Editing a nanobody against a Corallococcus NAD(P)H-binding protein

The target was an NAD(P)H-binding protein from Corallococcus exiguus, possibly just one domain of it. Its site combined a greasy helical patch with several neighboring loops. No binding was measured; all structures and outcomes here were computed predictions.

Target sequence: MMRILVIGAAGNTGRPIAEGLTAEGFTVRTATRDTRPPVTAAEHVRFDWADLSTHRPALEGVDRMYVLAPALVEDPSVLMIPVLERALAGGVRRVVLLSASVVPEEGPGLGKVHHFLRGHVSEWSVLQPSWFMQNFISPVHHHHASLRRDGRLVTATGQGRVGFVDAEDIAAVGVRALADAKSHDTAQVITG

Starting nanobody: EVQLQASGGGFVQPGGSLRLSCAASGATFLYSIMGWFRQAPGKEREFVSAILDLPGTRHYYADSVKGRFTISRDNSKNTVYLQMNSLRAEDTATYYCAWARILGDNVDEIYWGQGTQVTVSS

The predicted pose of the binder on its target:
Amino acid sequence: MMRILVIGAAGNTGRPIAEGLTAEGFTVRTATRDTRPPVTAAEHVRFDWADLSTHRPALEGVDRMYVLAPALVEDPSVLMIPVLERALAGGVRRVVLLSASVVPEEGPGLGKVHHFLRGHVSEWSVLQPSWFMQNFISPVHHHHASLRRDGRLVTATGQGRVGFVDAEDIAAVGVRALADAKSHDTAQVITG
Amino acid sequence: EVQLQASGGGFVQPGGSLRLSCAASGATFLYSIMGWFRQAPGKEREFVSAILDLPGTRHYYADSVKGRFTISRDNSKNTVYLQMNSLRAEDTATYYCAWARILGDNVDEIYWGQGTQVTVSS
Repeated sequence: MMRILVIGAAGNTGRPIAEGLTAEGFTVRTATRDTRPPVTAAEHVRFDWADLSTHRPALEGVDRMYVLAPALVEDPSVLMIPVLERALAGGVRRVVLLSASVVPEEGPGLGKVHHFLRGHVSEWSVLQPSWFMQNFISPVHHHHASLRRDGRLVTATGQGRVGFVDAEDIAAVGVRALADAKSHDTAQVITG
Repeated sequence: EVQLQASGGGFVQPGGSLRLSCAASGATFLYSIMGWFRQAPGKEREFVSAILDLPGTRHYYADSVKGRFTISRDNSKNTVYLQMNSLRAEDTATYYCAWARILGDNVDEIYWGQGTQVTVSS
């Protein structure tokens, strides 16, 4: 039975990845910082990159995993690489990383994780979406901006998404990278 | 909790200069975007300039400010600056700084500072 760990399964890419893998008949373990599962999946665990007690329960019996950086951590490699080493030792054979198009493989921070995967993981993929630039600097960026209680605003274009990569497009690539029998073993820039 | 403190606005004559500052706390800077937007009364908020903190730092400017405004960053103070030269009446607006991270799958979250007023008039 193929078990796939989806870290960040409540997020914009993680949720549709977990749902897509479940629809294809995989045993999906969702992992978030919340004890409540974000979607219907076979299993759910609480996972925090900085909380060692959450790592072993998340990694037990996992064959493939989807990973993304912890929020608000300047150098995520310090937290991520030790967990990935433990995952590989425990039998994980495929790792799919959410990165970004502006992150060079041998660059600081997440680039070190990208480099680690290429050098140490037999089945690897790195997703490099370019969505952040258009979402931030586009003249239409602020037409439909939204705010949270902390002042966060979410925006969409009034005439559709010009030059933007949709989270669903990124998730579709992620599902293929995790589900395909033949590993992709590549870094893929995802553009709209 | 990301917090942005914008300052440096004021009253200036056409042709003059001002420097805006945006100090950040709680934000990470590697693989992030900080920038400036402005909003004149009755108009939509528009992009002015942005700086990406990545290897080979990149700077972006709206066409209306290219050659007159310069965005820069002081790593030691977690602060981004907008040097505004050759100011014109049409630069009059409330200026807002913004921060967004590039990494992760919630890249549509933009954090806003409070505005600082820039008024360019004879």

Numbering runs sequentially along each chain, without an antibody scheme. Initially, the nanobody's framework and all three CDR loops met the target's helical Phe132, Met133, Phe136 and Ile137 patch. CDR1 also lay against target loops around Leu72 and Pro108, while CDR3 reached target Asn12 and Thr13. Each design was made from, and compared with, the best one so far, which I call the template. All edits were in the nanobody.

The short version for isoleucine 102 to valine, in CDR3: likely no change in binding. Both side chains packed against target Val102 and Phe132, so the extra carbon seemed dispensable. The starting design remained the template.

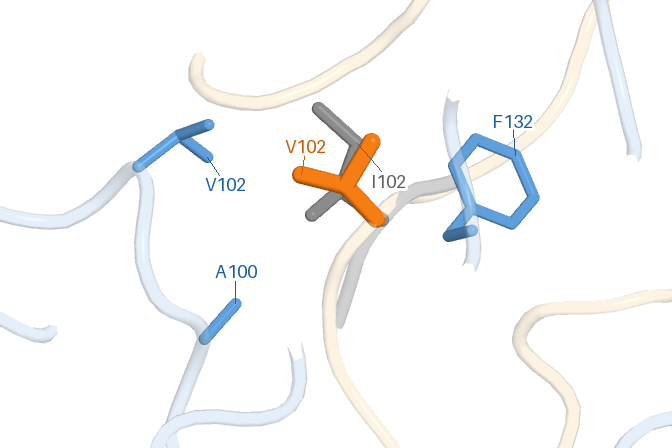
Isoleucine 102 to valine near target Val102 and Phe132, with the old side chain gray, the new one orange and target residues blue. Here and below, any dashes link polar atoms that lie close in one sampled model; the text goes by what most predictions agree on, which may be fewer bonds.

For binding to the target, alanine 98 to lysine in CDR3 was predicted to be beneficial. Alanine had only packed on target Phe136; lysine kept that contact and added a hydrogen bond to its backbone. A long hydrocarbon stem with a polar tip plausibly suited both jobs. The nanobody shifted, gaining contacts with the helical patch and losing some between CDR1 and the target's Leu72 loop. This became the template.

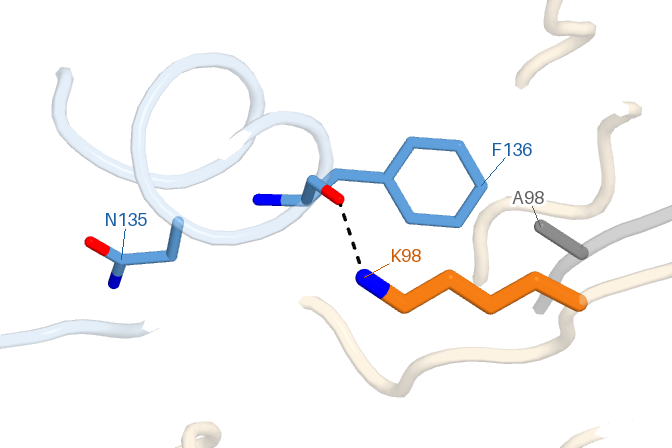
Alanine 98 to lysine beside target Asn135 and Phe136.

For this binder, combining tyrosine 31 to leucine, leucine 52 to tyrosine and lysine 98 to glycine greatly hindered predicted binding. In the template, CDR1's Tyr31 had met target Val103 and Pro108, CDR2's Leu52 had met Phe132, and Lys98 had held Phe136. The variant had no reliable docking arrangement. Glycine could not supply lysine's side-chain bond, but no single edit could be blamed.

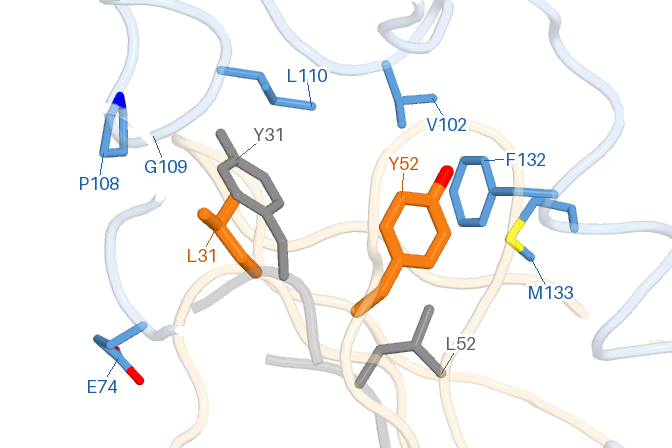
Tyrosine 31 to leucine and leucine 52 to tyrosine near target Pro108, Phe132 and Met133.

The short version for arginine 58 to tyrosine, glutamate 109 to methionine and tyrosine 111 to aspartate: likely much worse binding. Position 58 in CDR2 grazed target Val102 either way. In CDR3, Glu109 had packed on target Ala71 and hydrogen-bonded to the Leu72 backbone, whereas methionine lay against Asn135 and Phe136 in a shifted complex. Asp111 lost tyrosine's faint touch on target Leu72. Releasing that loop may have cost more than the new packing returned.

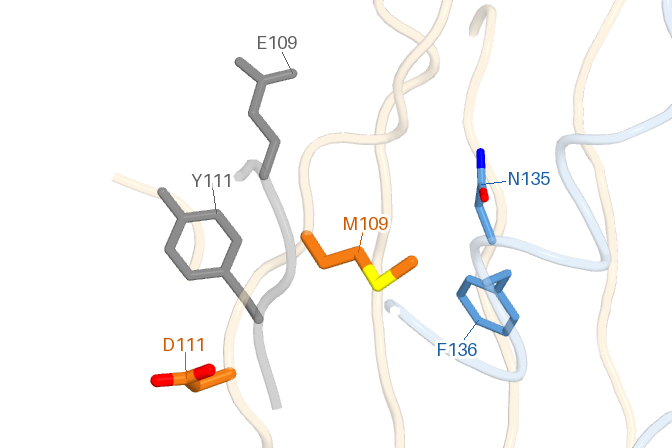
Glutamate 109 to methionine and tyrosine 111 to aspartate, with target Asn135 and Phe136 and the old binder overlaid on the new pose.

For binding to the target, glycine 104 to tyrosine in CDR3 was very harmful in the prediction. Glycine had brushed target Leu98 and Trp131; with tyrosine, the nanobody could not be placed confidently. Perhaps the ring did not fit with the surrounding residues as they then stood.

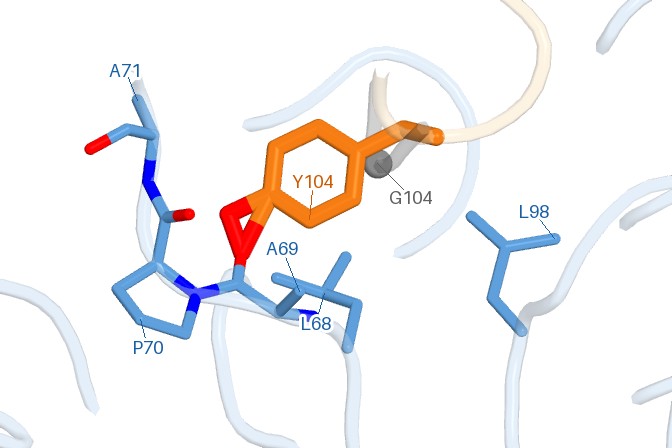
Glycine 104 to tyrosine near target Leu68, Ala69 and Leu98.

For this binder, now carrying Lys98, isoleucine 102 to valine was again predicted to be binding-neutral. Valine lost target Val102 but kept Phe132, suggesting that the latter contact was enough here. The template kept isoleucine.

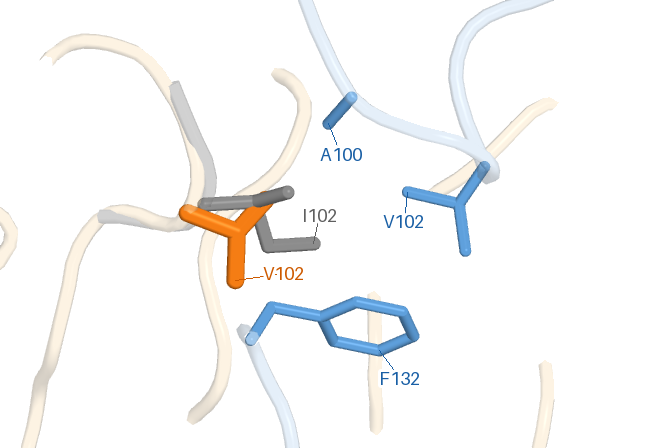
Isoleucine 102 to valine beside target Ala100, Val102 and Phe132.

The short version for isoleucine 33 to tyrosine, in CDR1: likely worse binding. Isoleucine had packed on target Phe132 and Phe136, while tyrosine met Met133 and Phe136. The nanobody's Leu52 also lost Phe132. Although some contacts with the target's Leu72 loop returned, the compact aliphatic side chain apparently fitted this patch better.

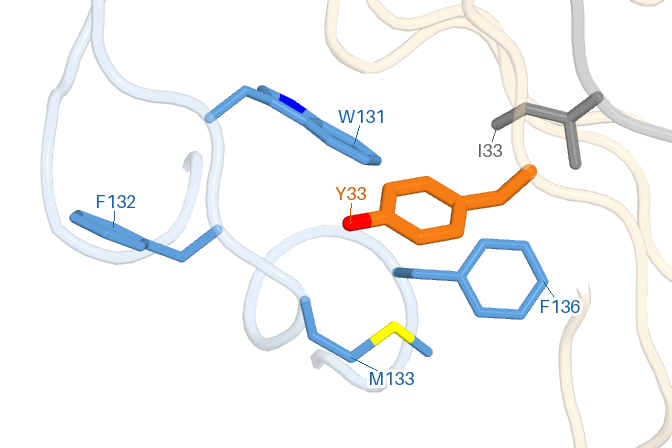
Isoleucine 33 to tyrosine against target Phe132, Met133 and Phe136.

For binding to the target, tyrosine 31 to asparagine was predicted to be very harmful. Tyrosine had packed on target Val103 and Pro108 and hydrogen-bonded to the Pro108 backbone. Asparagine only skimmed target Glu74, and the nanobody moved. A small polar group was probably a poor substitute for the broad ring.

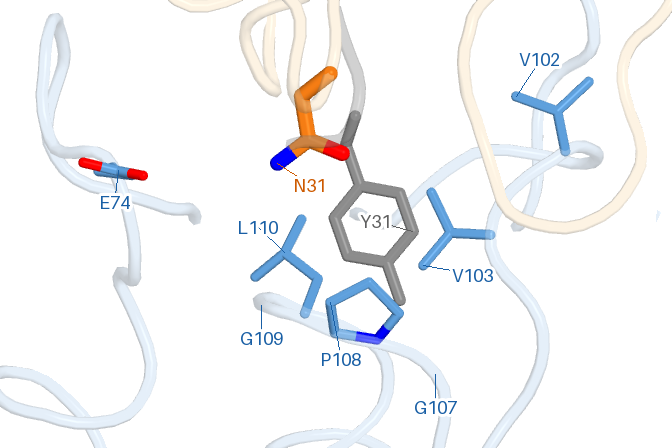
Tyrosine 31 to asparagine near target Glu74, Val103 and Pro108.

For this binder, leucine 54 to methionine, lysine 98 to isoleucine and arginine 101 to phenylalanine together hindered modelled binding. Met54 in CDR2 preserved packing on target Val102, and Phe101 in CDR3, like arginine, only grazed the target's Leu72 loop. Ile98 still packed on target Phe136 but lacked the hydrogen bond, and the shifted nanobody lost several contacts with the helical patch. That fitted a role for lysine's tip without isolating it.

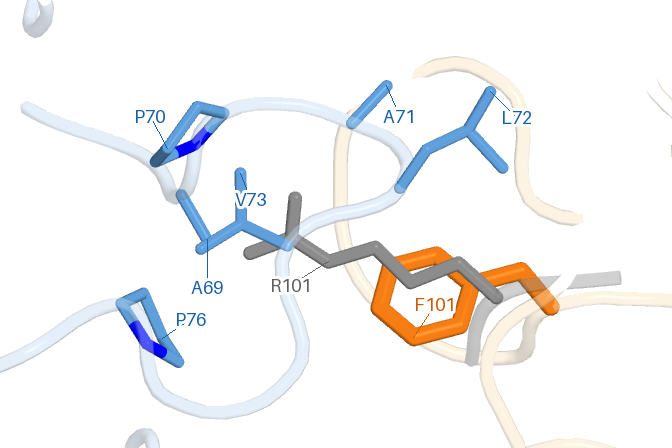
Arginine 101 to phenylalanine alongside target Ala71, Leu72 and Val73.

The short version for tyrosine 31 to phenylalanine, leucine 103 to threonine and glycine 104 to tyrosine: likely better binding. The complex rearranged, and the ring at 31 left target Val103 and Pro108 for Leu72, Val73 and Glu74. In CDR3, Thr103 gave up leucine's packing on target Leu110, while Tyr104 packed on Ala69, Ser99 and Leu110. Since Tyr104 had fared badly alone, it evidently depended on one or both companion edits; the smaller threonine may have made room. All three entered the template.

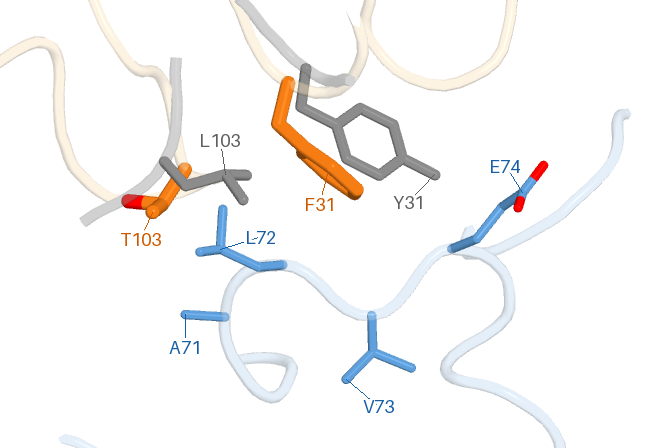
Tyrosine 31 to phenylalanine and leucine 103 to threonine near target Leu72, Val73 and Glu74, with the old binder overlaid on the new pose.

For binding to the target, tyrosine 104 to methionine was computed to be harmful. Methionine kept target Ser99 and Leu110 and added Leu98 and Phe132, but lost Ala69. In this template, a rigid ring may have filled the space better than a flexible chain, even one touching more residues.

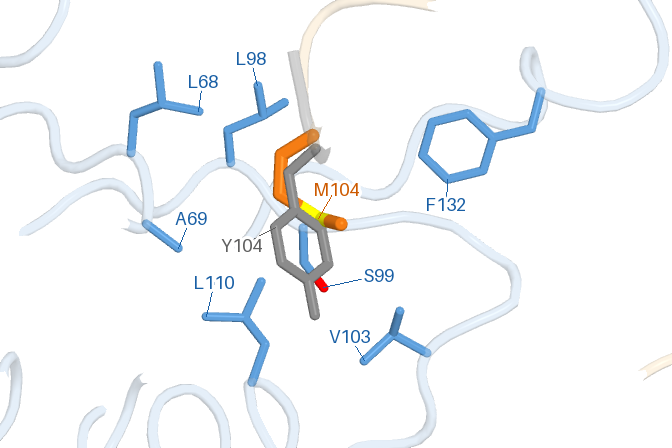
Tyrosine 104 to methionine among target Ala69, Leu98, Ser99 and Leu110.

For this binder, phenylalanine 31 to methionine, isoleucine 102 to phenylalanine and aspartate 105 to asparagine severely hindered predicted binding. The complex shifted, and Met31 had no stable contact to replace the ring's hold on the target's Leu72 loop. Phe102 still met target Phe132. In CDR3, Asp105 had hydrogen-bonded to target Asn12 and Thr13, whereas asparagine merely brushed them. Backbone NH groups at the start of a helix generally favor a carboxylate, which could explain part of the loss, though the edits were not separated.

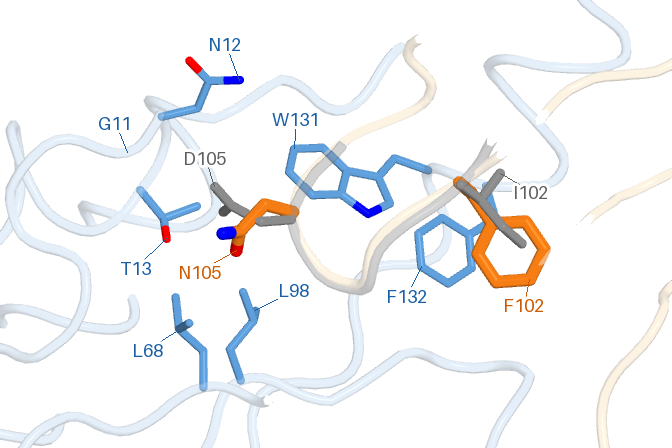
Aspartate 105 to asparagine and isoleucine 102 to phenylalanine near target Asn12, Thr13 and Phe132.

The short version for asparagine 106 to glycine, in CDR3: likely better binding. Asparagine's hydrogen bond to target Asn12 disappeared, glycine only grazed Trp131 and Phe132, and the nanobody's Tyr104 lost target Ser99. Those contacts did not explain the gain; glycine may have let the loop turn with less strain. This became the template.

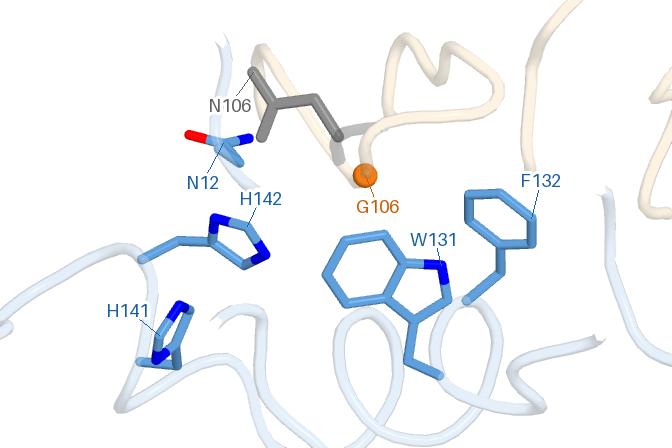
Asparagine 106 to glycine near target Asn12, Trp131 and Phe132.

For binding to the target, threonine 103 to valine was predicted to be very harmful. Threonine had only light contact with target Ala71, Leu72 and Phe132, yet the similarly sized valine left no dependable model of the complex. The contacts offered no explanation. The hydroxyl may have supported this version of the loop, although earlier templates had managed with leucine.

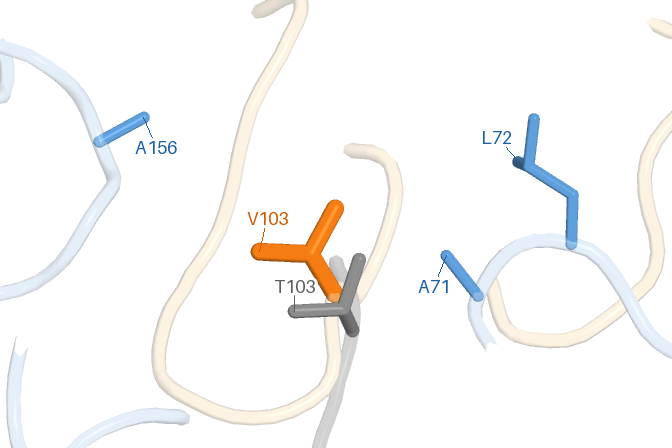
Threonine 103 to valine near target Ala71 and Leu72.

For this binder, phenylalanine 31 to asparagine strongly hindered expected binding. Phenylalanine had covered target Leu72, Val73 and Glu74, while asparagine retained only Leu72. New contacts from the nanobody's Leu30 and Pro55 did not compensate, again suggesting that this position needed a large ring.

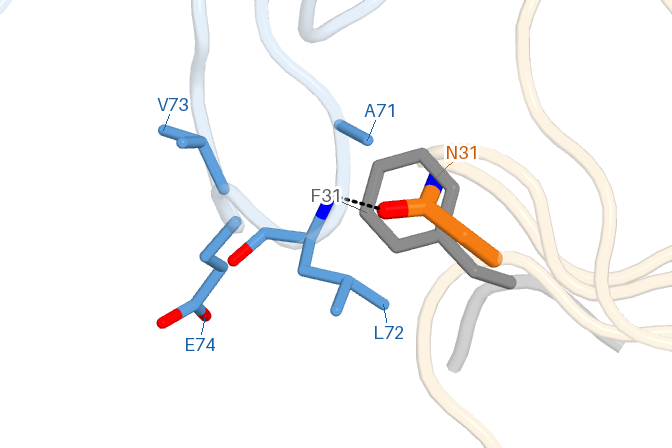
Phenylalanine 31 to asparagine against target Leu72, Val73 and Glu74.

The best design overall carried Phe31, Lys98, Thr103, Tyr104 and Gly106. It was predicted to bind far better than the start, with a confidently modelled interface.

Final nanobody: EVQLQASGGGFVQPGGSLRLSCAASGATFLFSIMGWFRQAPGKEREFVSAILDLPGTRHYYADSVKGRFTISRDNSKNTVYLQMNSLRAEDTATYYCKWARITYDGVDEIYWGQGTQVTVSS

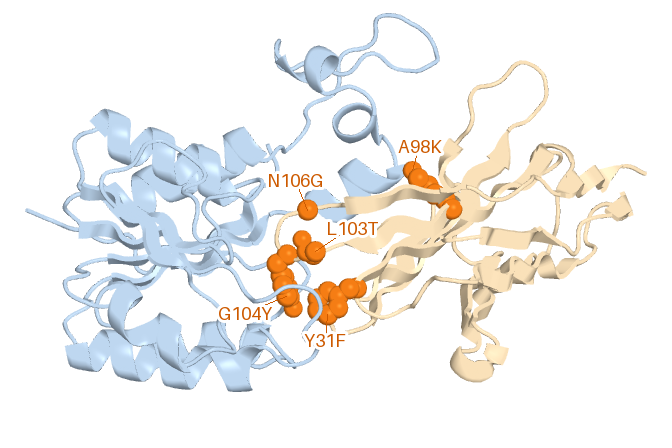
The final complex, with the target pale blue, the nanobody pale orange and side chains differing from the start as orange spheres.

For this target, the predictions favored hydrophobic cover over Phe132, Met133, Phe136 and Ile137, supplied by nanobody Ile33, Phe37, Phe47, Leu52, Tyr60 and their neighbors. At that patch's edge, they favored lysine at nanobody position 98, bonding to the target's Phe136 backbone. They also favored an aromatic ring at 31 against the target's Leu72 loop, and designs that kept Asp105 bonded to target Asn12 and Thr13. In CDR3, the preferred arrangement put Tyr104 against target Ala69 and Leu110, with threonine at 103 and glycine at 106. Position 102 tolerated isoleucine or valine in the early templates.

The predictions argued against asparagine at nanobody position 31, tyrosine at 33, valine replacing Thr103, methionine replacing Tyr104, and introducing Tyr104 without its companion edits.